Our starting design is a 119-residue nanobody against a resolvase HTH domain-containing protein from Lactobacillaceae.

The target sequence is: MPVISNNMAKAIKRQRGELNLKVSDLAEQTNLSRFTLYRVLNGTGEYVTDKTYNALNEWLYQKL

The starting binder is: EVQLVESGGGLVQPGGSLRLSCAASGFTFRYNHMSWVRQAPGKGLEWVATIISRGSRTDYVDSVKGRFTISRDNAKKSLYLQMNSLRAEDTAVYYCAKWYYRRLEFDSRGQGTLVTVSS

Modelled complex:
Amino acid sequence: MPVISNNMAKAIKRQRGELNLKVSDLAEQTNLSRFTLYRVLNGTGEYVTDKTYNALNEWLYQKL
Amino acid sequence: EVQLVESGGGLVQPGGSLRLSCAASGFTFRYNHMSWVRQAPGKGLEWVATIISRGSRTDYVDSVKGRFTISRDNAKKSLYLQMNSLRAEDTAVYYCAKWYYRRLEFDSRGQGTLVTVSS
Repeated sequence: MPVISNNMAKAIKRQRGELNLKVSDLAEQTNLSRFTLYRVLNGTGEYVTDKTYNALNEWLYQKL
Repeated sequence: EVQLVESGGGLVQPGGSLRLSCAASGFTFRYNHMSWVRQAPGKGLEWVATIISRGSRTDYVDSVKGRFTISRDNAKKSLYLQMNSLRAEDTAVYYCAKWYYRRLEFDSRGQGTLVTVSS
């Protein structure tokens, strides 16, 4: 199971703040539950499913 | 440790083609978005193309759209750049790089492979 590294979690937090998204907005955009997102956002080194990892990693890669 | 080894560069005439390859090791290739970047003599790094980890989305700098194709083979841990209709301004050292989140900064890159487009 892949891990959400500390650097990846920081990148997710920064981008959510820059886009002014609530956790519920992020959940909608990634098709993930709020419980999963709170675990990722509040934890360090969280193990996640491939689905969760890909959704967050692809969300981080937004339009340049 | 992350290793990225580029190959396939060379001397080619304008209008010619080259195919660059990058062999990756030391990280989970299928989880990482990958980029090609280039550095022309005396210039800074320029982003060329990115392919997402699953391979389903690609993006290119405008100057290479329609001429270059980025691709990947996750089973072989390999990244490719097919370069067609090459121009003198494409002359550069080409680097394979792991995409690093939000900036045109690279966690790791290889030694590069030189592409020279000259009559």

Every structure and every effect on binding here is computed, and none is measured.

The binder gathers H33, T50, I52, R57, D59 and W99 around target Y61. Binder Y31 lies against target P2 and Y53, binder Y101 against target N7, M8, A11 and L60, and framework W47 against target L64. Binder R54 and R102 form salt bridges with target E18 in R102's case and E58 in R54's. This design is our first running best.

I'd welcome your opinion: does H33Q push affinity up or down? Down, and far down, in the prediction. This CDR1 histidine hydrogen-bonds to the backbone of target N57 and rests against N57, E58 and Y61. With glutamine, no reliable complex emerges. Glutamine can also hydrogen-bond, so the flat ring's fit probably matters.

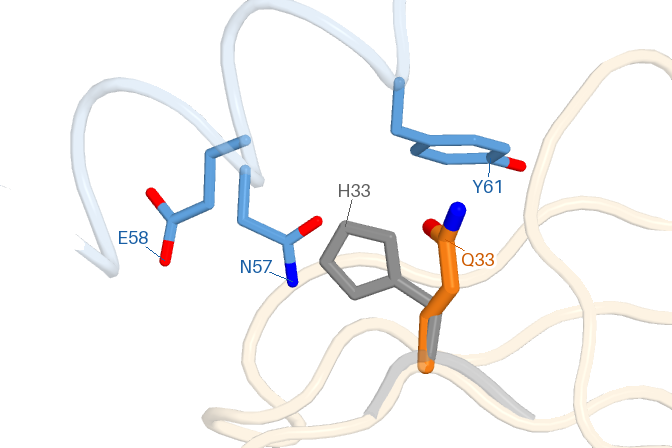
H33Q is overlaid on the earlier pose, with the old side chain gray, the new one orange and target N57, E58 and Y61 blue. In every panel, a dashed line is a polar contact in that particular model; the discussion ignores those that don't recur across predictions.

I'm tempted to drop S53A from the panel. Would we miss a better binder? No, it is predicted to bind about the same. The CDR2 serine only grazes target N54 and N57, and alanine makes no consistent contact. The hydroxyl seems dispensable, but the running best keeps it.

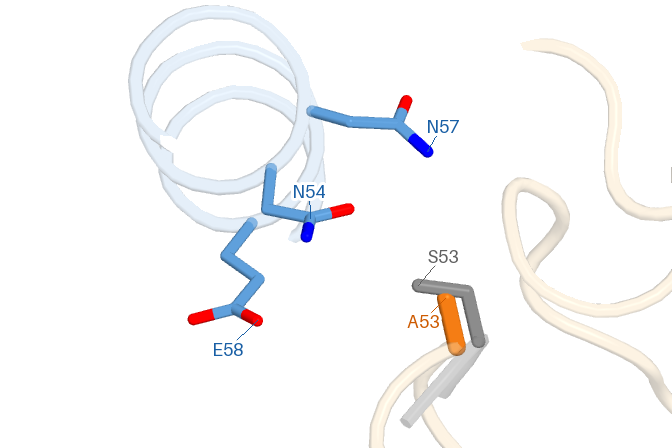
S53A is shown beside target N54, N57 and E58.

What does T50M do to binding strength? Predicted strength falls sharply. The binder's threonine, in CDR2, sits against target Y61, whereas the methionine candidate cannot be placed with confidence. A longer side chain may crowd the cluster around that tyrosine.

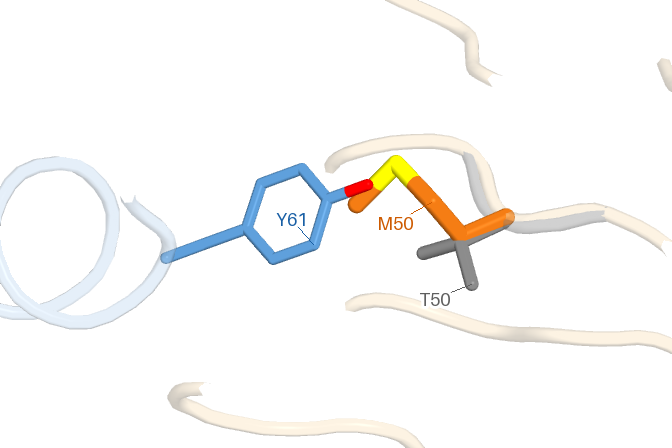
T50M is overlaid on the earlier pose near target Y61.

Would you say R102G moves affinity up or down? Up, by a large predicted margin, making this the running best. The CDR3 arginine pairs with target E18 but also sits near the positive charge of target R14. Glycine merely brushes target L60. Meanwhile binder W99 shifts from target L60 to L64, binder R54 settles against target E58, and binder Y101 leaves target A11. Relief from repulsion or bulk may outweigh the lost salt bridge.

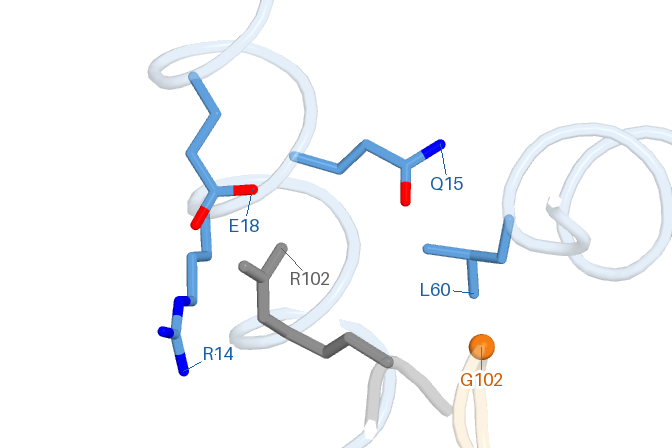
R102G appears with target R14, Q15, E18 and L60.

Suppose I drop G102I. Do we miss a better binder? No, modelled binding declines steeply. Isoleucine trades glycine's light touch on target L60 for faint ones on N7, A11 and R14. Binder Y101 gains contacts, including a hydrogen bond to the backbone of target M8, but binder W47 loses target K63 and L64, and binder D59 loses K63. Added bulk seems to shift the binder away from the target's tail.

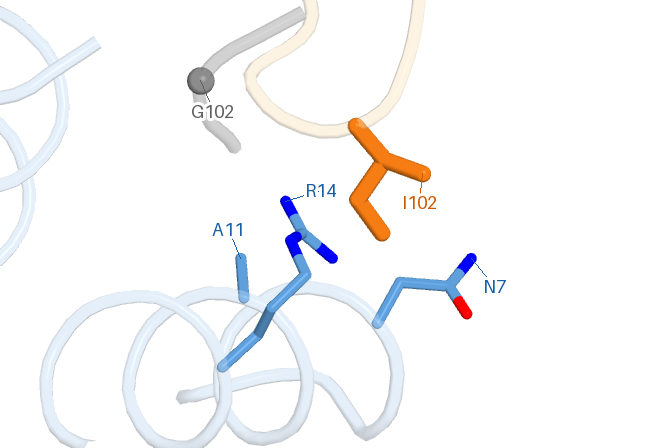
G102I is shown near target N7, A11 and R14, with the earlier binder overlaid on the new pose.

Can you identify the impact of R54S? Computed binding strength decreases. In CDR2, arginine lies along target N54 and E58 and forms a salt bridge with the latter. Serine, short and neutral, hardly reaches E58, which plausibly explains the loss.

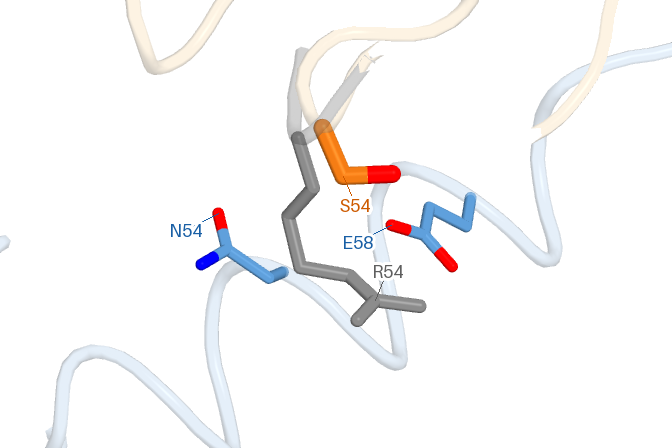
R54S appears with target N54 and E58.

Which way does S53I push affinity? Far down, by prediction. Where serine skims target N54 and E58, isoleucine presses against both, and binder R54 loses its packing on them. The new contact apparently displaces a more useful neighbour.

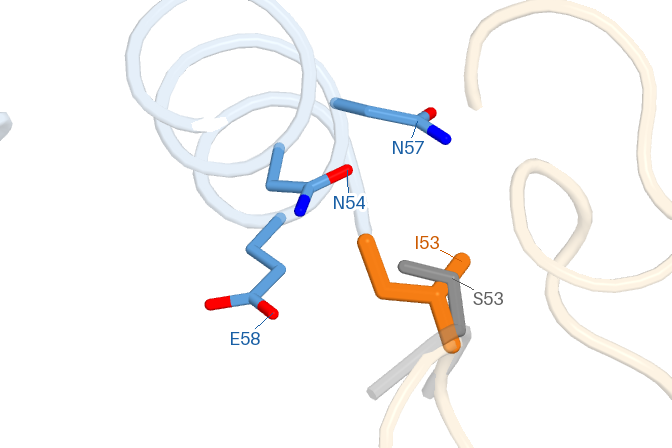
S53I is shown beside target N54, N57 and E58.

Would leaving out Y101V cost us a better binder? No, expected binding is about the same, and the running best stands. The CDR3 tyrosine touches target N7 and M8, while valine keeps only M8. A large ring seems unnecessary for holding this level.

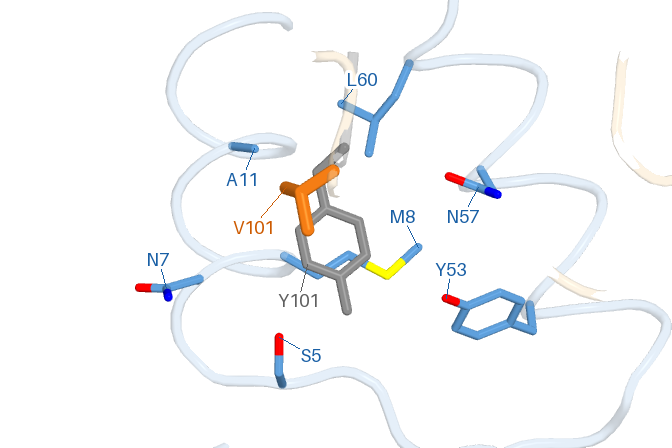
Y101V appears among target residues including N7, M8 and L60.

How does Y101T affect binding strength? It is essentially unaffected in the prediction, so tyrosine stays. Threonine keeps contact with both target N7 and M8, although binder L104 loses target L64. This patch appears to accept a small polar side chain too.

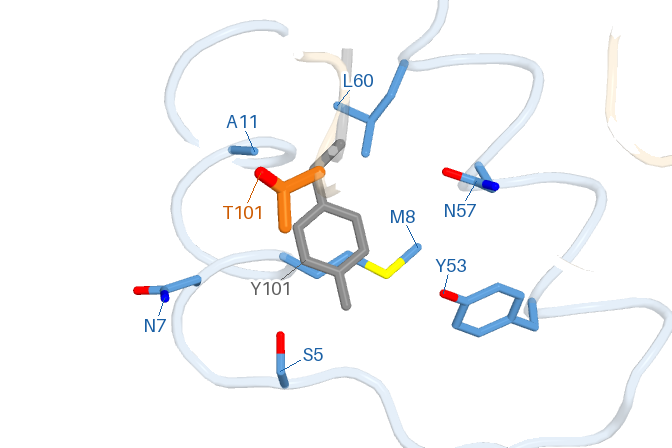
Y101T appears among target residues including N7, M8 and A11.

What is your view of H33R, up or down? Predicted affinity goes far down. Histidine's fit against target N57, E58 and Y61 gives way to an uncertain pose. A positive charge near E58 might look attractive, but arginine, like glutamine, probably cannot replace the compact ring.

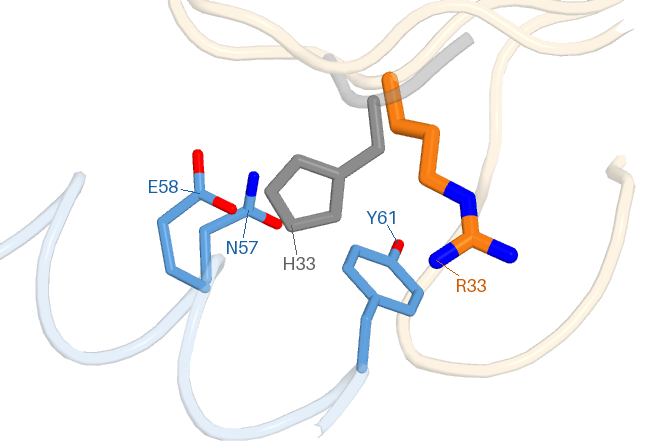
H33R is shown with target N57, E58 and Y61.

I'm tempted to set Y101F aside. Would I miss a better binder? Yes, it is predicted to bind better, and it joins G102 in the running best. Phenylalanine touches target N7 and M8 just as tyrosine does, so the contacts don't explain the gain. Since valine and threonine bring no benefit, perhaps a ring without a hydroxyl best suits the methionine's surroundings.

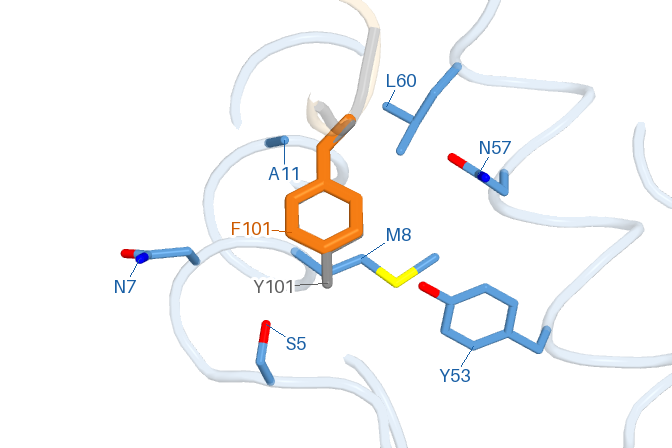
Y101F appears among target residues including N7, M8 and L60.

What is the impact of R54S on this new background? Modelled binding strength decreases again. Serine now hydrogen-bonds to target E58, but that seems a poor exchange for arginine's salt bridge and its packing on target N54 and E58.

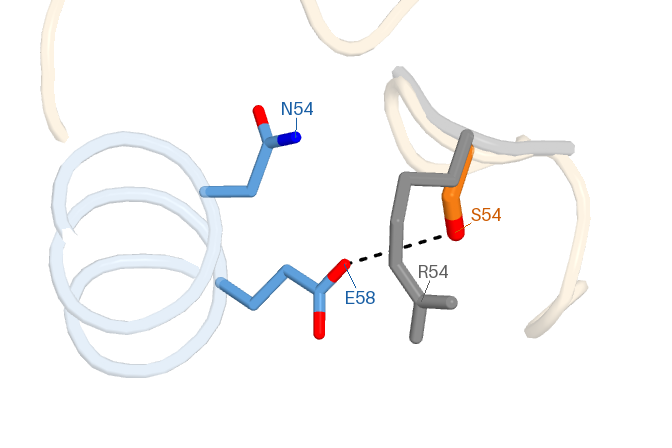
R54S is shown beside target N54 and E58.

Does W99S send affinity up or down? Steeply down, as computed. This CDR3 tryptophan spans target Y61 and L64, and the serine candidate finds no dependable placement. Losing such a broad nonpolar surface probably leaves both unsupported.

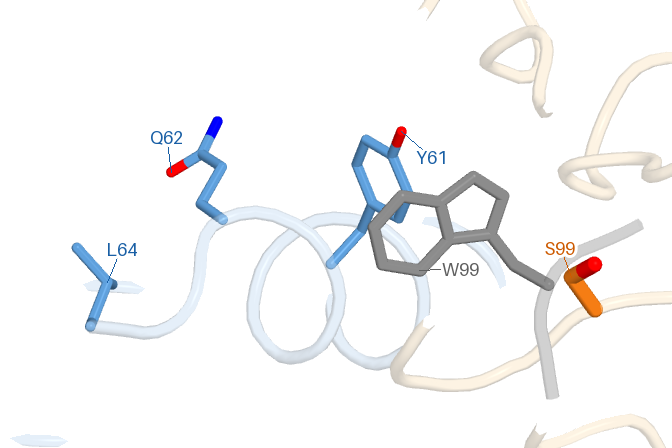
W99S appears with target Y61, Q62 and L64.

If I strike Y31D from the panel, is a better binder lost? No, predicted binding is far weaker. The CDR1 tyrosine lies against target P2, D50 and Y53 and hydrogen-bonds to D50. Aspartate retains only the Y53 contact and a backbone hydrogen bond to target N57, and its charge may repel D50. Binder F101 gains target L60, evidently without compensating.

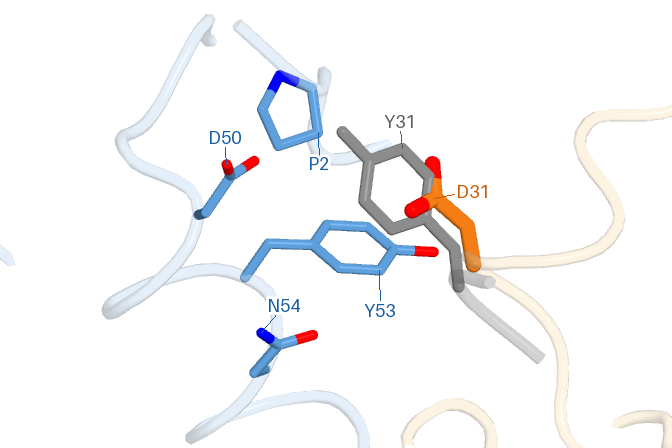
Y31D is shown with target P2, D50, Y53 and N54.

What does G102A do to binding strength? It decreases greatly in the prediction. Alanine has no stable target contact, and as with isoleucine, binder W47 and D59 lose their hold on the target's tail. One methyl group is enough, which suggests that this position needs glycine's small size or backbone freedom, beyond simply being uncharged.

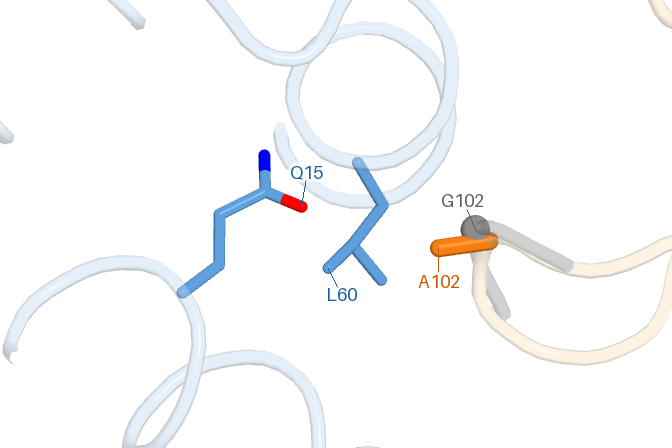
G102A appears with target Q15 and L60.

Where would you expect Y31N to take affinity? Far down, the model says. Asparagine keeps target Y53 and the backbone bond to target N57 but loses P2 and D50. Because it is neutral, repulsion alone cannot explain the losses at this position.

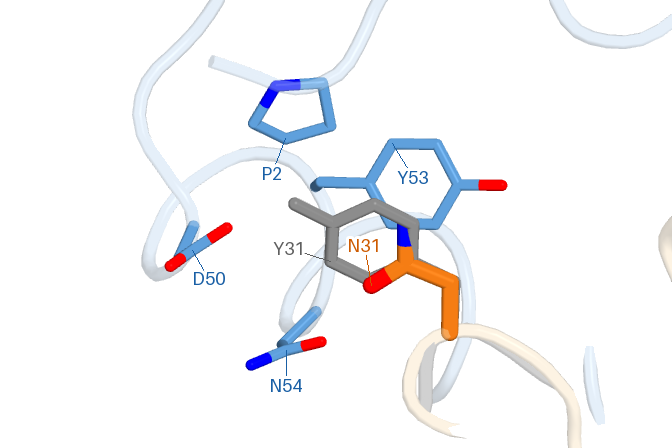
Y31N is shown beside target P2, D50, Y53 and N54.

Would dropping Y31T mean missing a better binder? No, computed binding declines, though less severely. Of tyrosine's contacts, threonine keeps only the backbone bond to target N57, while binder F101 gains target L60. Lost reach probably hurts all three replacements, but the contacts don't show why threonine suffers least.

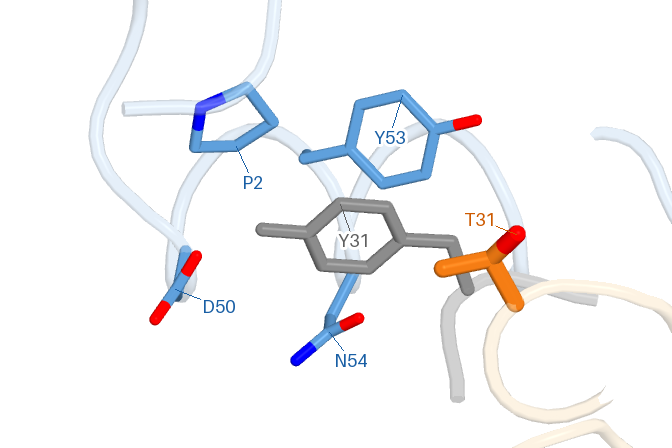
Y31T appears with target P2, D50, Y53 and N54.

Can you identify the impact of D59W? Predicted binding strength drops heavily. The CDR2 aspartate hydrogen-bonds to target Y61 and touches both Y61 and K63, whereas tryptophan leaves the pose in doubt. Its bulk and the loss of a short hydrogen-bond acceptor could both contribute.

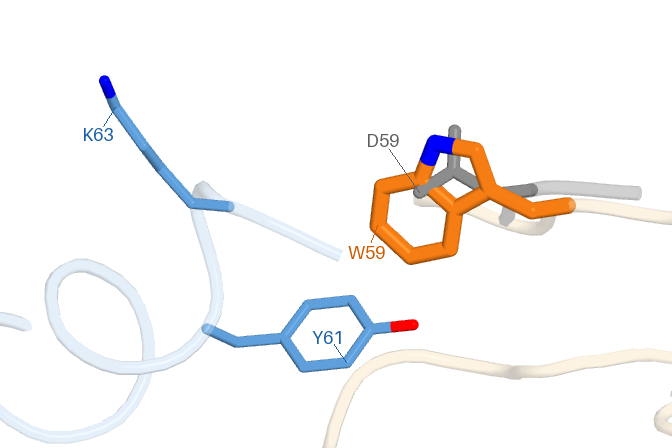
D59W is shown with target Y61 and K63.

In your opinion, does S53R push affinity up or down? Down, by a wide computed margin. Serine sits lightly by target N54 and E58, and arginine yields no trustworthy arrangement. With alanine tolerated and isoleucine costly, limited room is the likely reason.

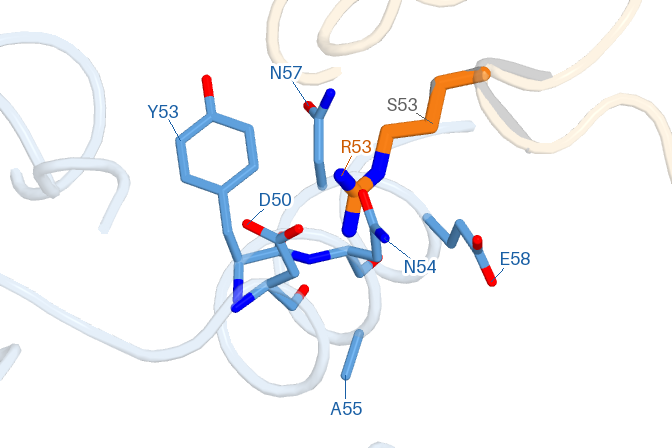
S53R is overlaid on the earlier pose near target residues including N54, N57 and E58.

The best candidate overall is R102G+Y101F, predicted to bind far better than the start, with a confidently modelled interface.

Its sequence is: EVQLVESGGGLVQPGGSLRLSCAASGFTFRYNHMSWVRQAPGKGLEWVATIISRGSRTDYVDSVKGRFTISRDNAKKSLYLQMNSLRAEDTAVYYCAKWYFGRLEFDSRGQGTLVTVSS

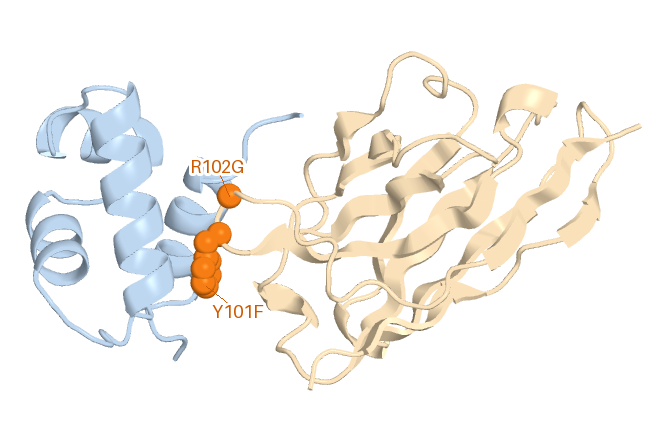
The whole complex shows the target in pale blue and the binder in pale orange, with orange spheres marking R102G+Y101F.

What does this target want, then? The predictions favor a close enclosure of target Y61, with the binder supplying histidine at 33, a compact threonine at 50, a hydrogen-bonding aspartate at 59 and a broad tryptophan at 99. They also favor side chains with reach: binder Y31 to meet target P2 and D50, and binder R54 to pair with target E58.

Binder position 101 tolerates variety but does best with phenylalanine against target N7 and M8. Binder 53 is best kept small, and 102 as glycine, which seems to preserve contact with target K63 and L64. The predictions argue against adding bulk at binder 50, 53, 59 or 102, and against shortening 31, 54 or 99.